# Shaping a minibinder for a bacterial thioesterase domain protein

The target is a bacterial thioesterase domain-containing protein. The site consists of its N-terminal helix, the end of a second helix with the following loop, and a stretch near the C-terminus.

Target sequence: MKEHIEKALTFHKENSGTGKIFQFKLLEYSDGFLKLEAQFPNETLNPDGSVQGGMMTSMLDDVTALLLVIESKGTIYPSSVNLHSHHHRPLFKSTVTATANLLKKGKTIATVQGSIFDKDEKLAATLMHTIFIFNRTERFTKDKS

Starting design, a helical minibinder of 73 residues: HITREDMVAAIVSAASFPGKAFELFVSFIISAYREELDELSDEAKELFDRAVTLYENGDEAGYKAMAEELENQ

A model of the two together, with the target as the first chain:
Amino acid sequence: MKEHIEKALTFHKENSGTGKIFQFKLLEYSDGFLKLEAQFPNETLNPDGSVQGGMMTSMLDDVTALLLVIESKGTIYPSSVNLHSHHHRPLFKSTVTATANLLKKGKTIATVQGSIFDKDEKLAATLMHTIFIFNRTERFTKDKS
Amino acid sequence: HITREDMVAAIVSAASFPGKAFELFVSFIISAYREELDELSDEAKELFDRAVTLYENGDEAGYKAMAEELENQ
């Protein structure tokens, strides 16, 4: 019973710039938890071959926001209030695991924790994502030119 | 338990996307709510059935008109 999650990931992969870069694949989903396989391709690297810290933060932004979109069945419109990341280990071009854990969902603010694990399952980066949540209404209609 | 208002929010949200993004997001929503049909209120199910019919008939304009009607209520 994961069909709708795969469709949400396909939507992200095909219609988001970072989705095209990170190429998320579902590993696990349960209530308040999302685990994805992801990529850091050449476009995400520093000149020395390490992954840019900002690209790690961007992947964490994606996985934590996707958790809310999937959990809400498309009713929540997430907007970042704060992206607070810590970088614990360097990463290189590789396949990684990205996770999201819902810590708290209030009426207008959600807190979601993100983590990236390297190919050896060692913690590389964490994110505390504070997200303003409101119903989806106007944002994408403004892009109709 | 999935209310009429939840269904309206999902329908309206999907309608804001153009073209291929619209089709993929509606497909996501339809799939998500089909897995929990037992949780839909009678009012939510009526809206869901209307949205599914419009989408499956390829009637993007009809779907978006439905969403506009719901948003203005």

All structures and binding outcomes here are computed predictions, not laboratory measurements. Each trial edits the reference, meaning the best design so far, and its edits are carried forward only if predicted binding improves.

## Trial 1

Binder S13 hydrogen-bonds to the target's G74 backbone, F17 touches target F11, and F28 nestles among target H4, K7, A8, V69, I70, K73 and G74. What do S13→G, F17→W and F28→D do together?

Result: Predicted binding is greatly reduced, with no reliable pose. A likely cause is the trade of a well-enclosed ring for a charge that is costly to bury, though the other edits may contribute.

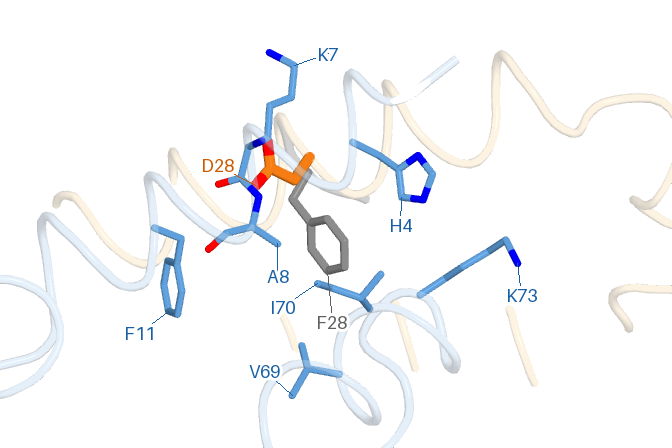
F28→D overlaid on the reference pose, with the old side chain gray, the new one orange, and target residues including H4, A8 and V69 blue. These views use one predicted model apiece and draw its polar contacts as dashes; the text goes by what most predictions agree on, which may be fewer bonds.

## Trial 2

On binder helix 2, A21 rests against target N15, and A32 against H4 and K73. How does the design fare with A21→Q and A32→G?

Result: Predicted binding is sharply reduced, and the binder cannot be placed with confidence. Glutamine may crowd a close contact, while glycine removes a packing methyl group and may loosen the helix.

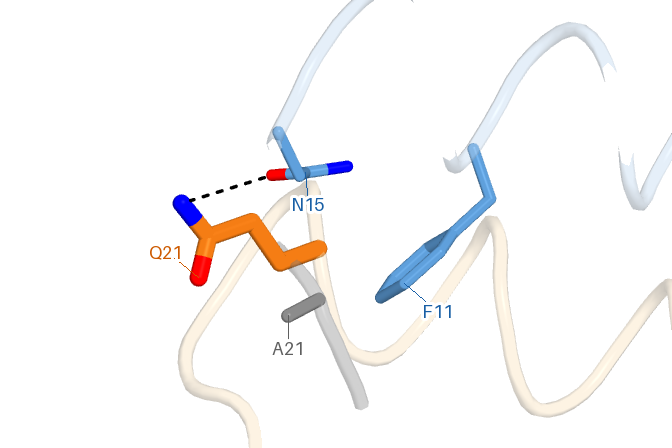
A21→Q beside target F11 and N15.

## Trial 3

Binder L24 lies against target T10, F11 and E14, while E35, at the end of helix 2, touches M1. What follows from L24→F and E35→L?

Result: Predicted binding is much reduced, leaving no dependable pose. The rigid ring may fit poorly against the target helix, or position 35 may need its polar group.

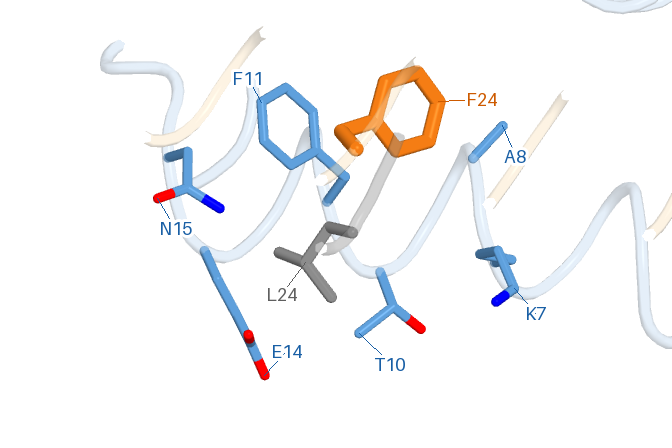
L24→F with target T10, F11, E14 and N15.

## Trial 4

Binder F17, in a loop, and F25, on helix 2, both contact target F11, and F25 also reaches V69 and G74. What is the effect of F17→Q with F25→V?

Result: There is a large reduction in predicted binding, and no convincing complex forms. Losing both rings probably strips away the nonpolar cover around target F11.

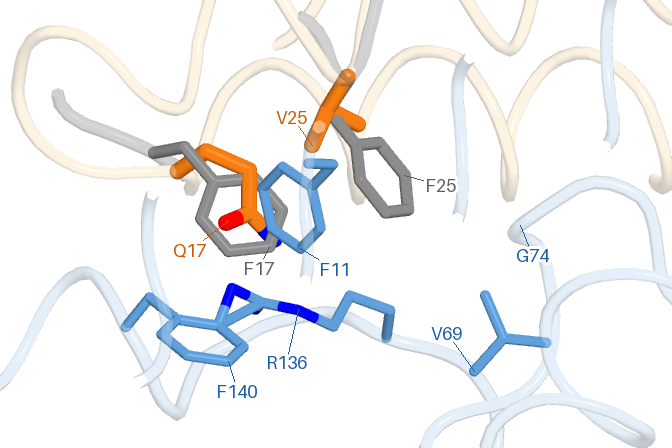
F17→Q and F25→V overlaid on the reference pose near target F11, V69 and G74.

## Trial 5

Binder F28 sits between the two target helices, and Y33 leans on target K73. What happens with F28→W and Y33→E?

Result: Predicted binding is strongly reduced, with the pose uncertain. Tryptophan may be too large for the pocket, and glutamate, although opposite in charge to K73, offers no flat face for the lysine's carbon chain.

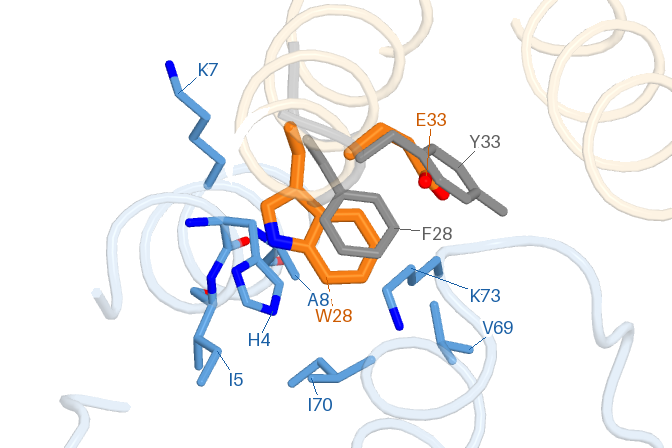
F28→W and Y33→E overlaid on the reference pose near target H4, I70 and K73.

## Trial 6

Binder L24 contacts target T10, F11 and E14, Y33 contacts K73, and E71 on helix 4 has no lasting target partner. What do L24→D, Y33→F and E71→R bring?

Result: Predicted binding is improved, and all three edits enter the reference. D24 still touches target F11 and hydrogen-bonds to N15, as the binder's A21 backbone now does too. F33 stays against K73, R71 grazes T137, and binder K20 loses its salt bridge to target E14. The new bonds to N15 plausibly outweigh that loss, but no single edit can be credited.

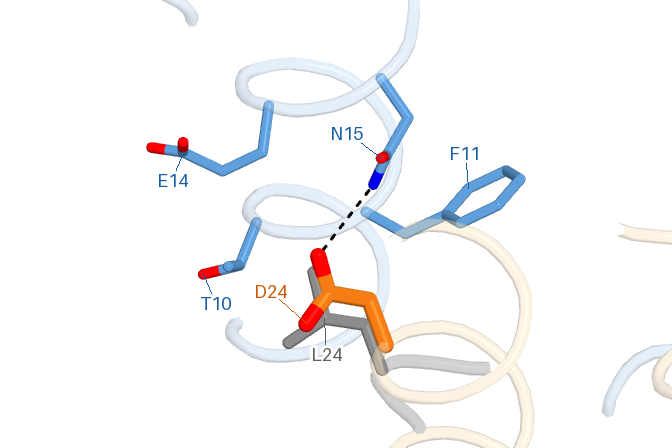
L24→D among target T10, F11, E14 and N15.

## Trial 7

On binder helix 1, A9 touches target T75 and S16 hydrogen-bonds to R136. How do A9→E and S16→Q affect the design?

Result: Predicted binding is greatly reduced. The binder shifts, so that E9 hydrogen-bonds to target T108 and touches I109, while Q16 brushes T130. Binder V12 and S13 lose their packing against T137 and R136. The longer polar side chains may not fit where helix 1 normally lies.

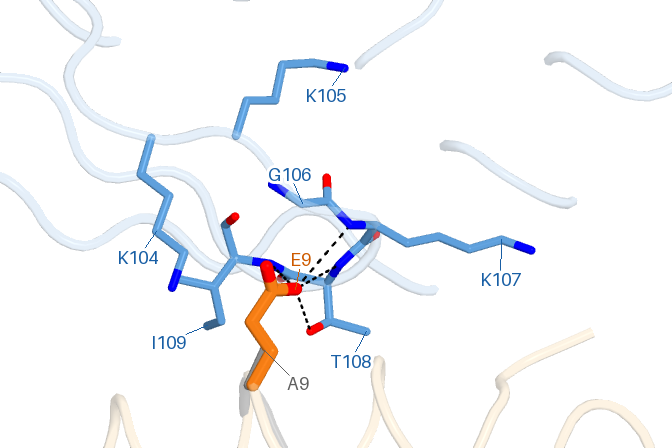
An overlay showing A9→E with target K107, T108 and I109.

## Trial 8

Binder D24 hydrogen-bonds to target N15, F28 occupies its pocket, and E35 touches M1 and hydrogen-bonds to H4. What comes of D24→Y, F28→S and E35→Q?

Result: Predicted binding is heavily reduced, and no trustworthy pose emerges. Serine would leave the pocket mostly empty, and tyrosine is unlikely to reproduce aspartate's short reach to N15.

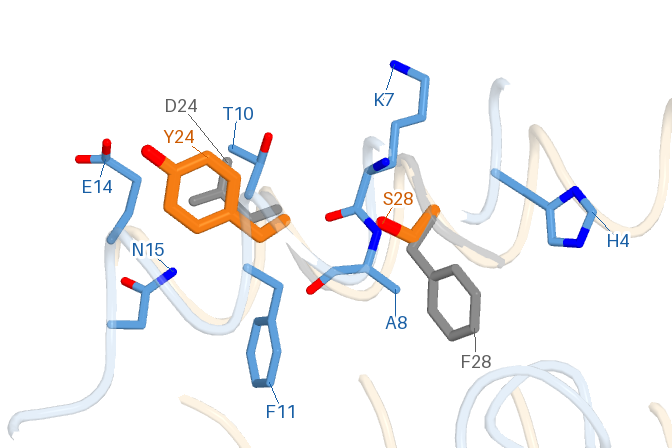
F28→S and D24→Y overlaid on the reference pose near target K7, F11 and N15.

## Trial 9

Binder A9 touches target T75, S31 hydrogen-bonds to the H4 backbone and contacts K7, and R71 grazes T137. What changes with A9→Y, S31→E and R71→E?

Result: Predicted binding is reduced. Y9 adds contact with target N135 and E71 meets F140, but binder V12 parts from T137. E31 loses the backbone hydrogen bond and sits near the target's like-charged E3, which may cost more than the added packing returns.

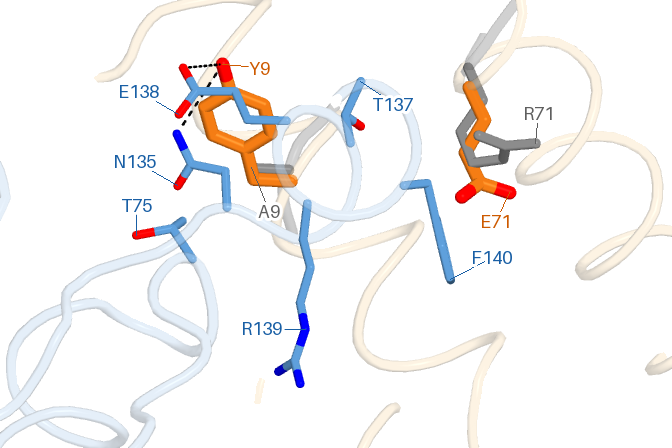
A9→Y and R71→E with target T75, N135, T137 and F140.

## Trial 10

Binder S13 hydrogen-bonds to target R136 and the G74 backbone, while F25 lies against F11, V69 and G74. Where do S13→G and F25→W lead?

Result: The pair improves predicted binding and joins the reference. W25 keeps the old ring's partners and extends to R136, which G13 now only skims. Binder E35 also gains a hydrogen bond to the target's H4 backbone. The broader ring may make up for serine's lost bonds, though neither edit is tested alone.

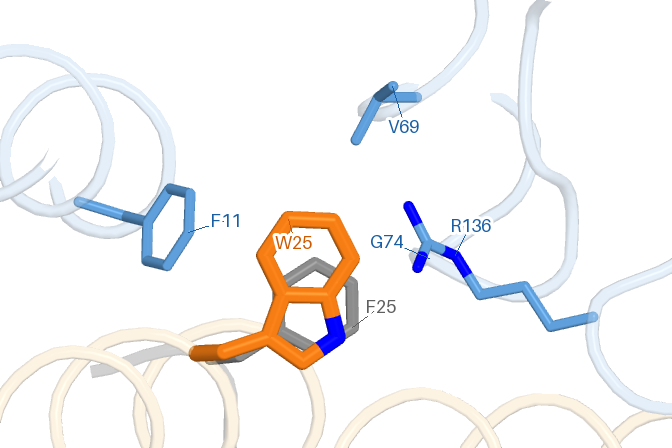
F25→W with target F11, V69, G74 and R136.

## Trial 11

On binder helix 2, V26 makes no consistent target contact and I29 only brushes target K73 and G74. What do V26→A and I29→V do?

Result: Predicted binding is improved, so both edits are kept. Contacts at these positions stay the same and do not explain the gain. Elsewhere, binder R71 forms a hydrogen bond to the target's E138 backbone, perhaps because smaller side chains let the helices settle differently.

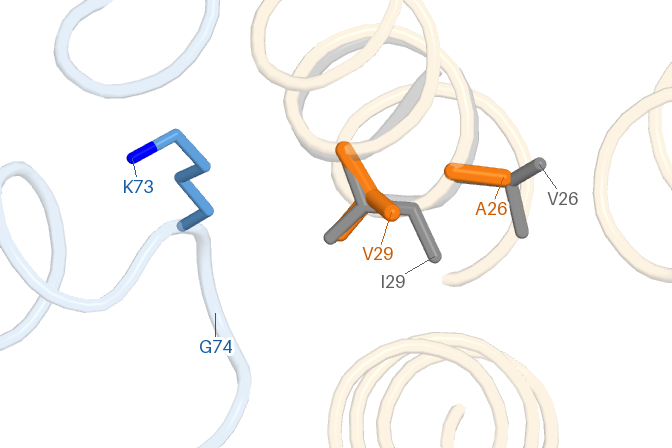
I29→V and V26→A with target K73 and G74.

## Trial 12

Binder K20 rests on target E14, and A32 sits against H4 and K73. How does the design respond to K20→E and A32→V?

Result: A large reduction in predicted binding follows, with no clear placement of the binder. E20 would put a negative charge beside target E14, and branched valine may be too bulky for alanine's space.

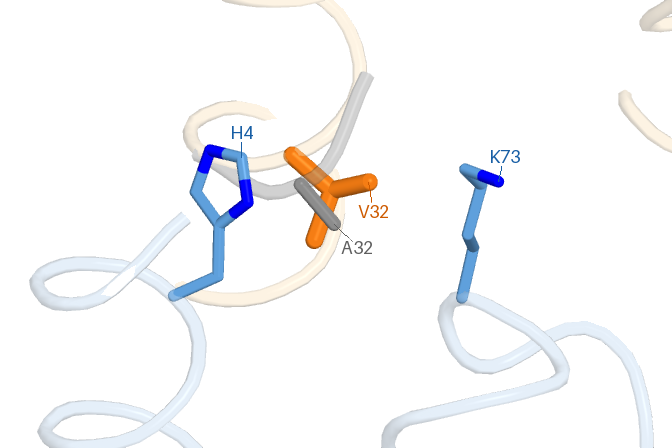
A32→V beside target H4 and K73.

## Trial 13

Binder D6, on helix 1, lightly touches target T75, and F33 lies against K73. What is the outcome of D6→E with F33→Y?

Result: Predicted binding is essentially unchanged, and the reference stands. E6 makes only glancing contact with K73 and T75, and Y33 lies against K73 as before. This suggests that the hydroxyl at position 33 matters little.

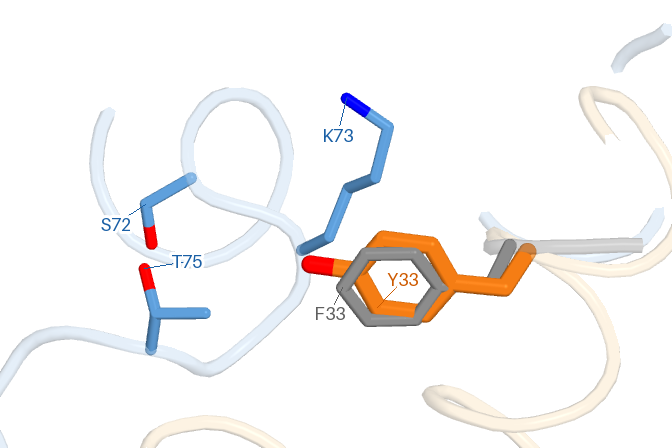
F33→Y with target S72, K73 and T75.

## Trial 14

Binder K20 touches target E14, F28 sits between the target helices, and loop residue E36 forms a salt bridge with K73. What happens with K20→I, F28→H and E36→G?

Result: Predicted binding is greatly reduced, and the binder moves to another surface. I20 meets target H86, H28 hydrogen-bonds to N82, H84 and T130, and G36 has no regular partner. A more polar ring and a missing salt bridge probably make the original site less favorable.

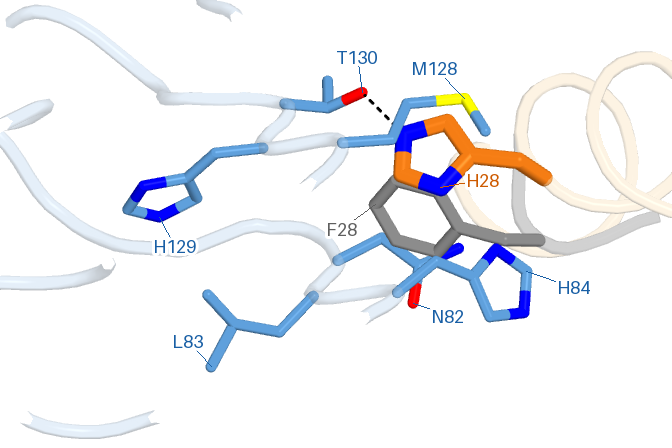
An overlay showing F28→H with target N82, H84, M128 and T130.

## Trial 15

Binder F28 and S31 both contact target H4 and K7, with S31 also bonding to the H4 backbone. What do F28→Q and S31→L produce?

Result: Predicted binding is sharply reduced, without a credible pose. Glutamine is probably a poor substitute for a buried ring, and leucine's side chain cannot supply serine's hydrogen bond.

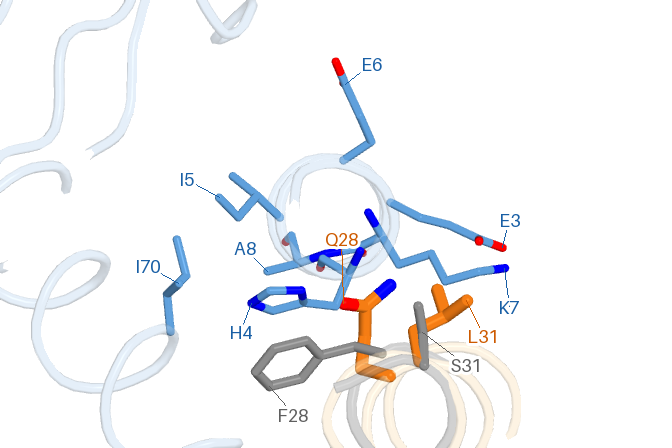
F28→Q and S31→L overlaid on the reference pose near target H4, K7, A8 and I70.

## Trial 16

Binder I2, near the N-terminus, grazes target K73, W25 spans F11, V69, G74 and R136, and F28 fills the adjacent pocket. What follows from I2→E, W25→Q and F28→I?

Result: Together they greatly reduce predicted binding. E2 has no stable contact, Q25 retains only F11, and I28 reaches just K7, A8 and F11. Binder A21 leaves target N15 for F11, and D24 approaches the like-charged E14. The new side chains at 25 and 28 seem unable to bridge the two target helices.

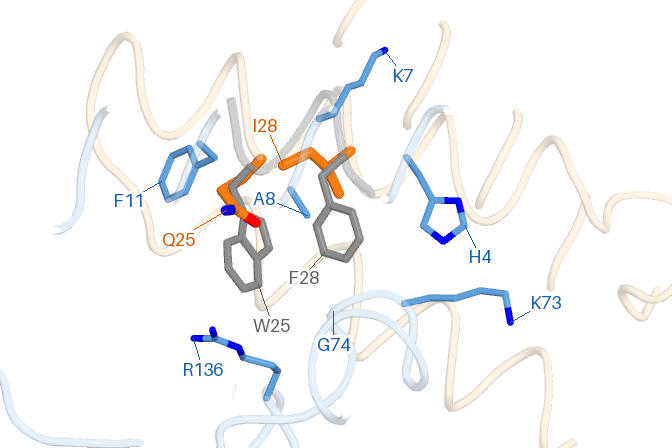
F28→I and W25→Q with target K7, A8, F11 and R136.

## Trial 17

Binder A9 touches target T75. Binder E35, though near target E3, hydrogen-bonds to the M1 and H4 backbones and the H4 side chain. How do A9→I and E35→F fare?

Result: Predicted binding is much reduced. I9 adds contact with N135, and binder I2 and F17 gain packing against K73 and R136. However, F35 merely rests on H4, and binder R71 loses its bond to E138. The extra packing apparently cannot replace the lost hydrogen bonds.

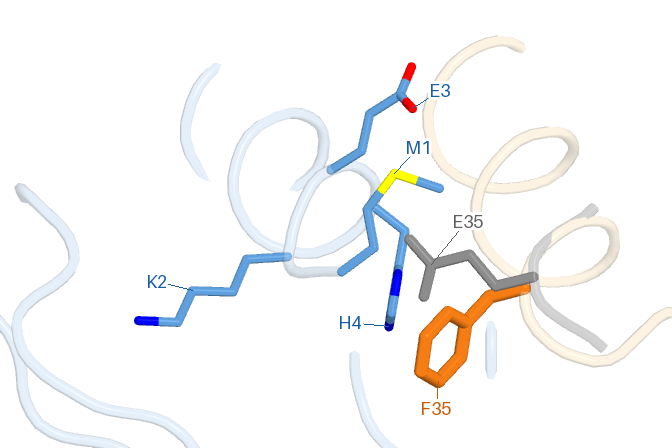
E35→F beside target M1, K2, E3 and H4.

## The final design and the target's preferences

The best design comes from trial 11, and its predicted binding is greatly improved over the start, with a confidently modelled interface. It carries S13→G, L24→D, F25→W, V26→A, I29→V, Y33→F and E71→R.

Final sequence: HITREDMVAAIVGAASFPGKAFEDWASFVISAFREELDELSDEAKELFDRAVTLYENGDEAGYKAMAEELRNQ

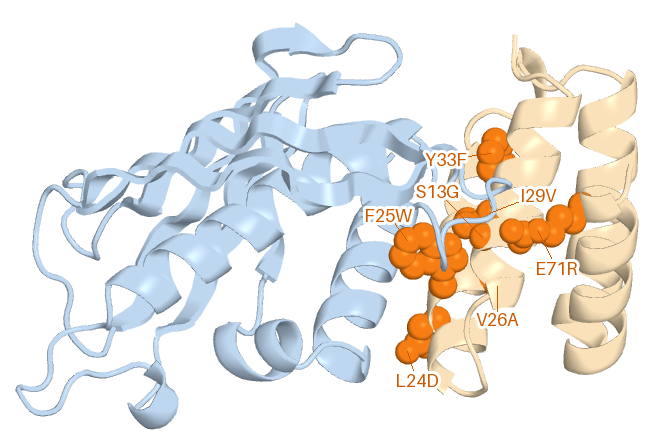
The final complex, with the target pale blue, the binder pale orange, and side chains that differ from the start as orange spheres.

What does this target want from a binder? Because the edits come in groups, each preference is an inference. The predictions favor an aromatic center on binder helix 2: phenylalanine at 28 between the target helices, and tryptophan at 25 reaching from target F11 to R136, with binder F17 nearby.

Around that center, they favor well-placed polar groups: binder D24 for target N15, S27 for K7, S31 and E35 for the target's N-terminal end, and R71 for the T137 and E138 backbones. Target K73 is best met by binder E36 and either phenylalanine or tyrosine at 33. Alanine suits the contacts at binder positions 9, 21 and 32, and smaller side chains are favored together at 26 and 29.

The predictions argue against replacing binder F28, since every variant that does so fares far worse. They also disfavor rings at 24, loss of glutamate at 35, and new acidic residues at 20 or 31, which face target E14 and E3.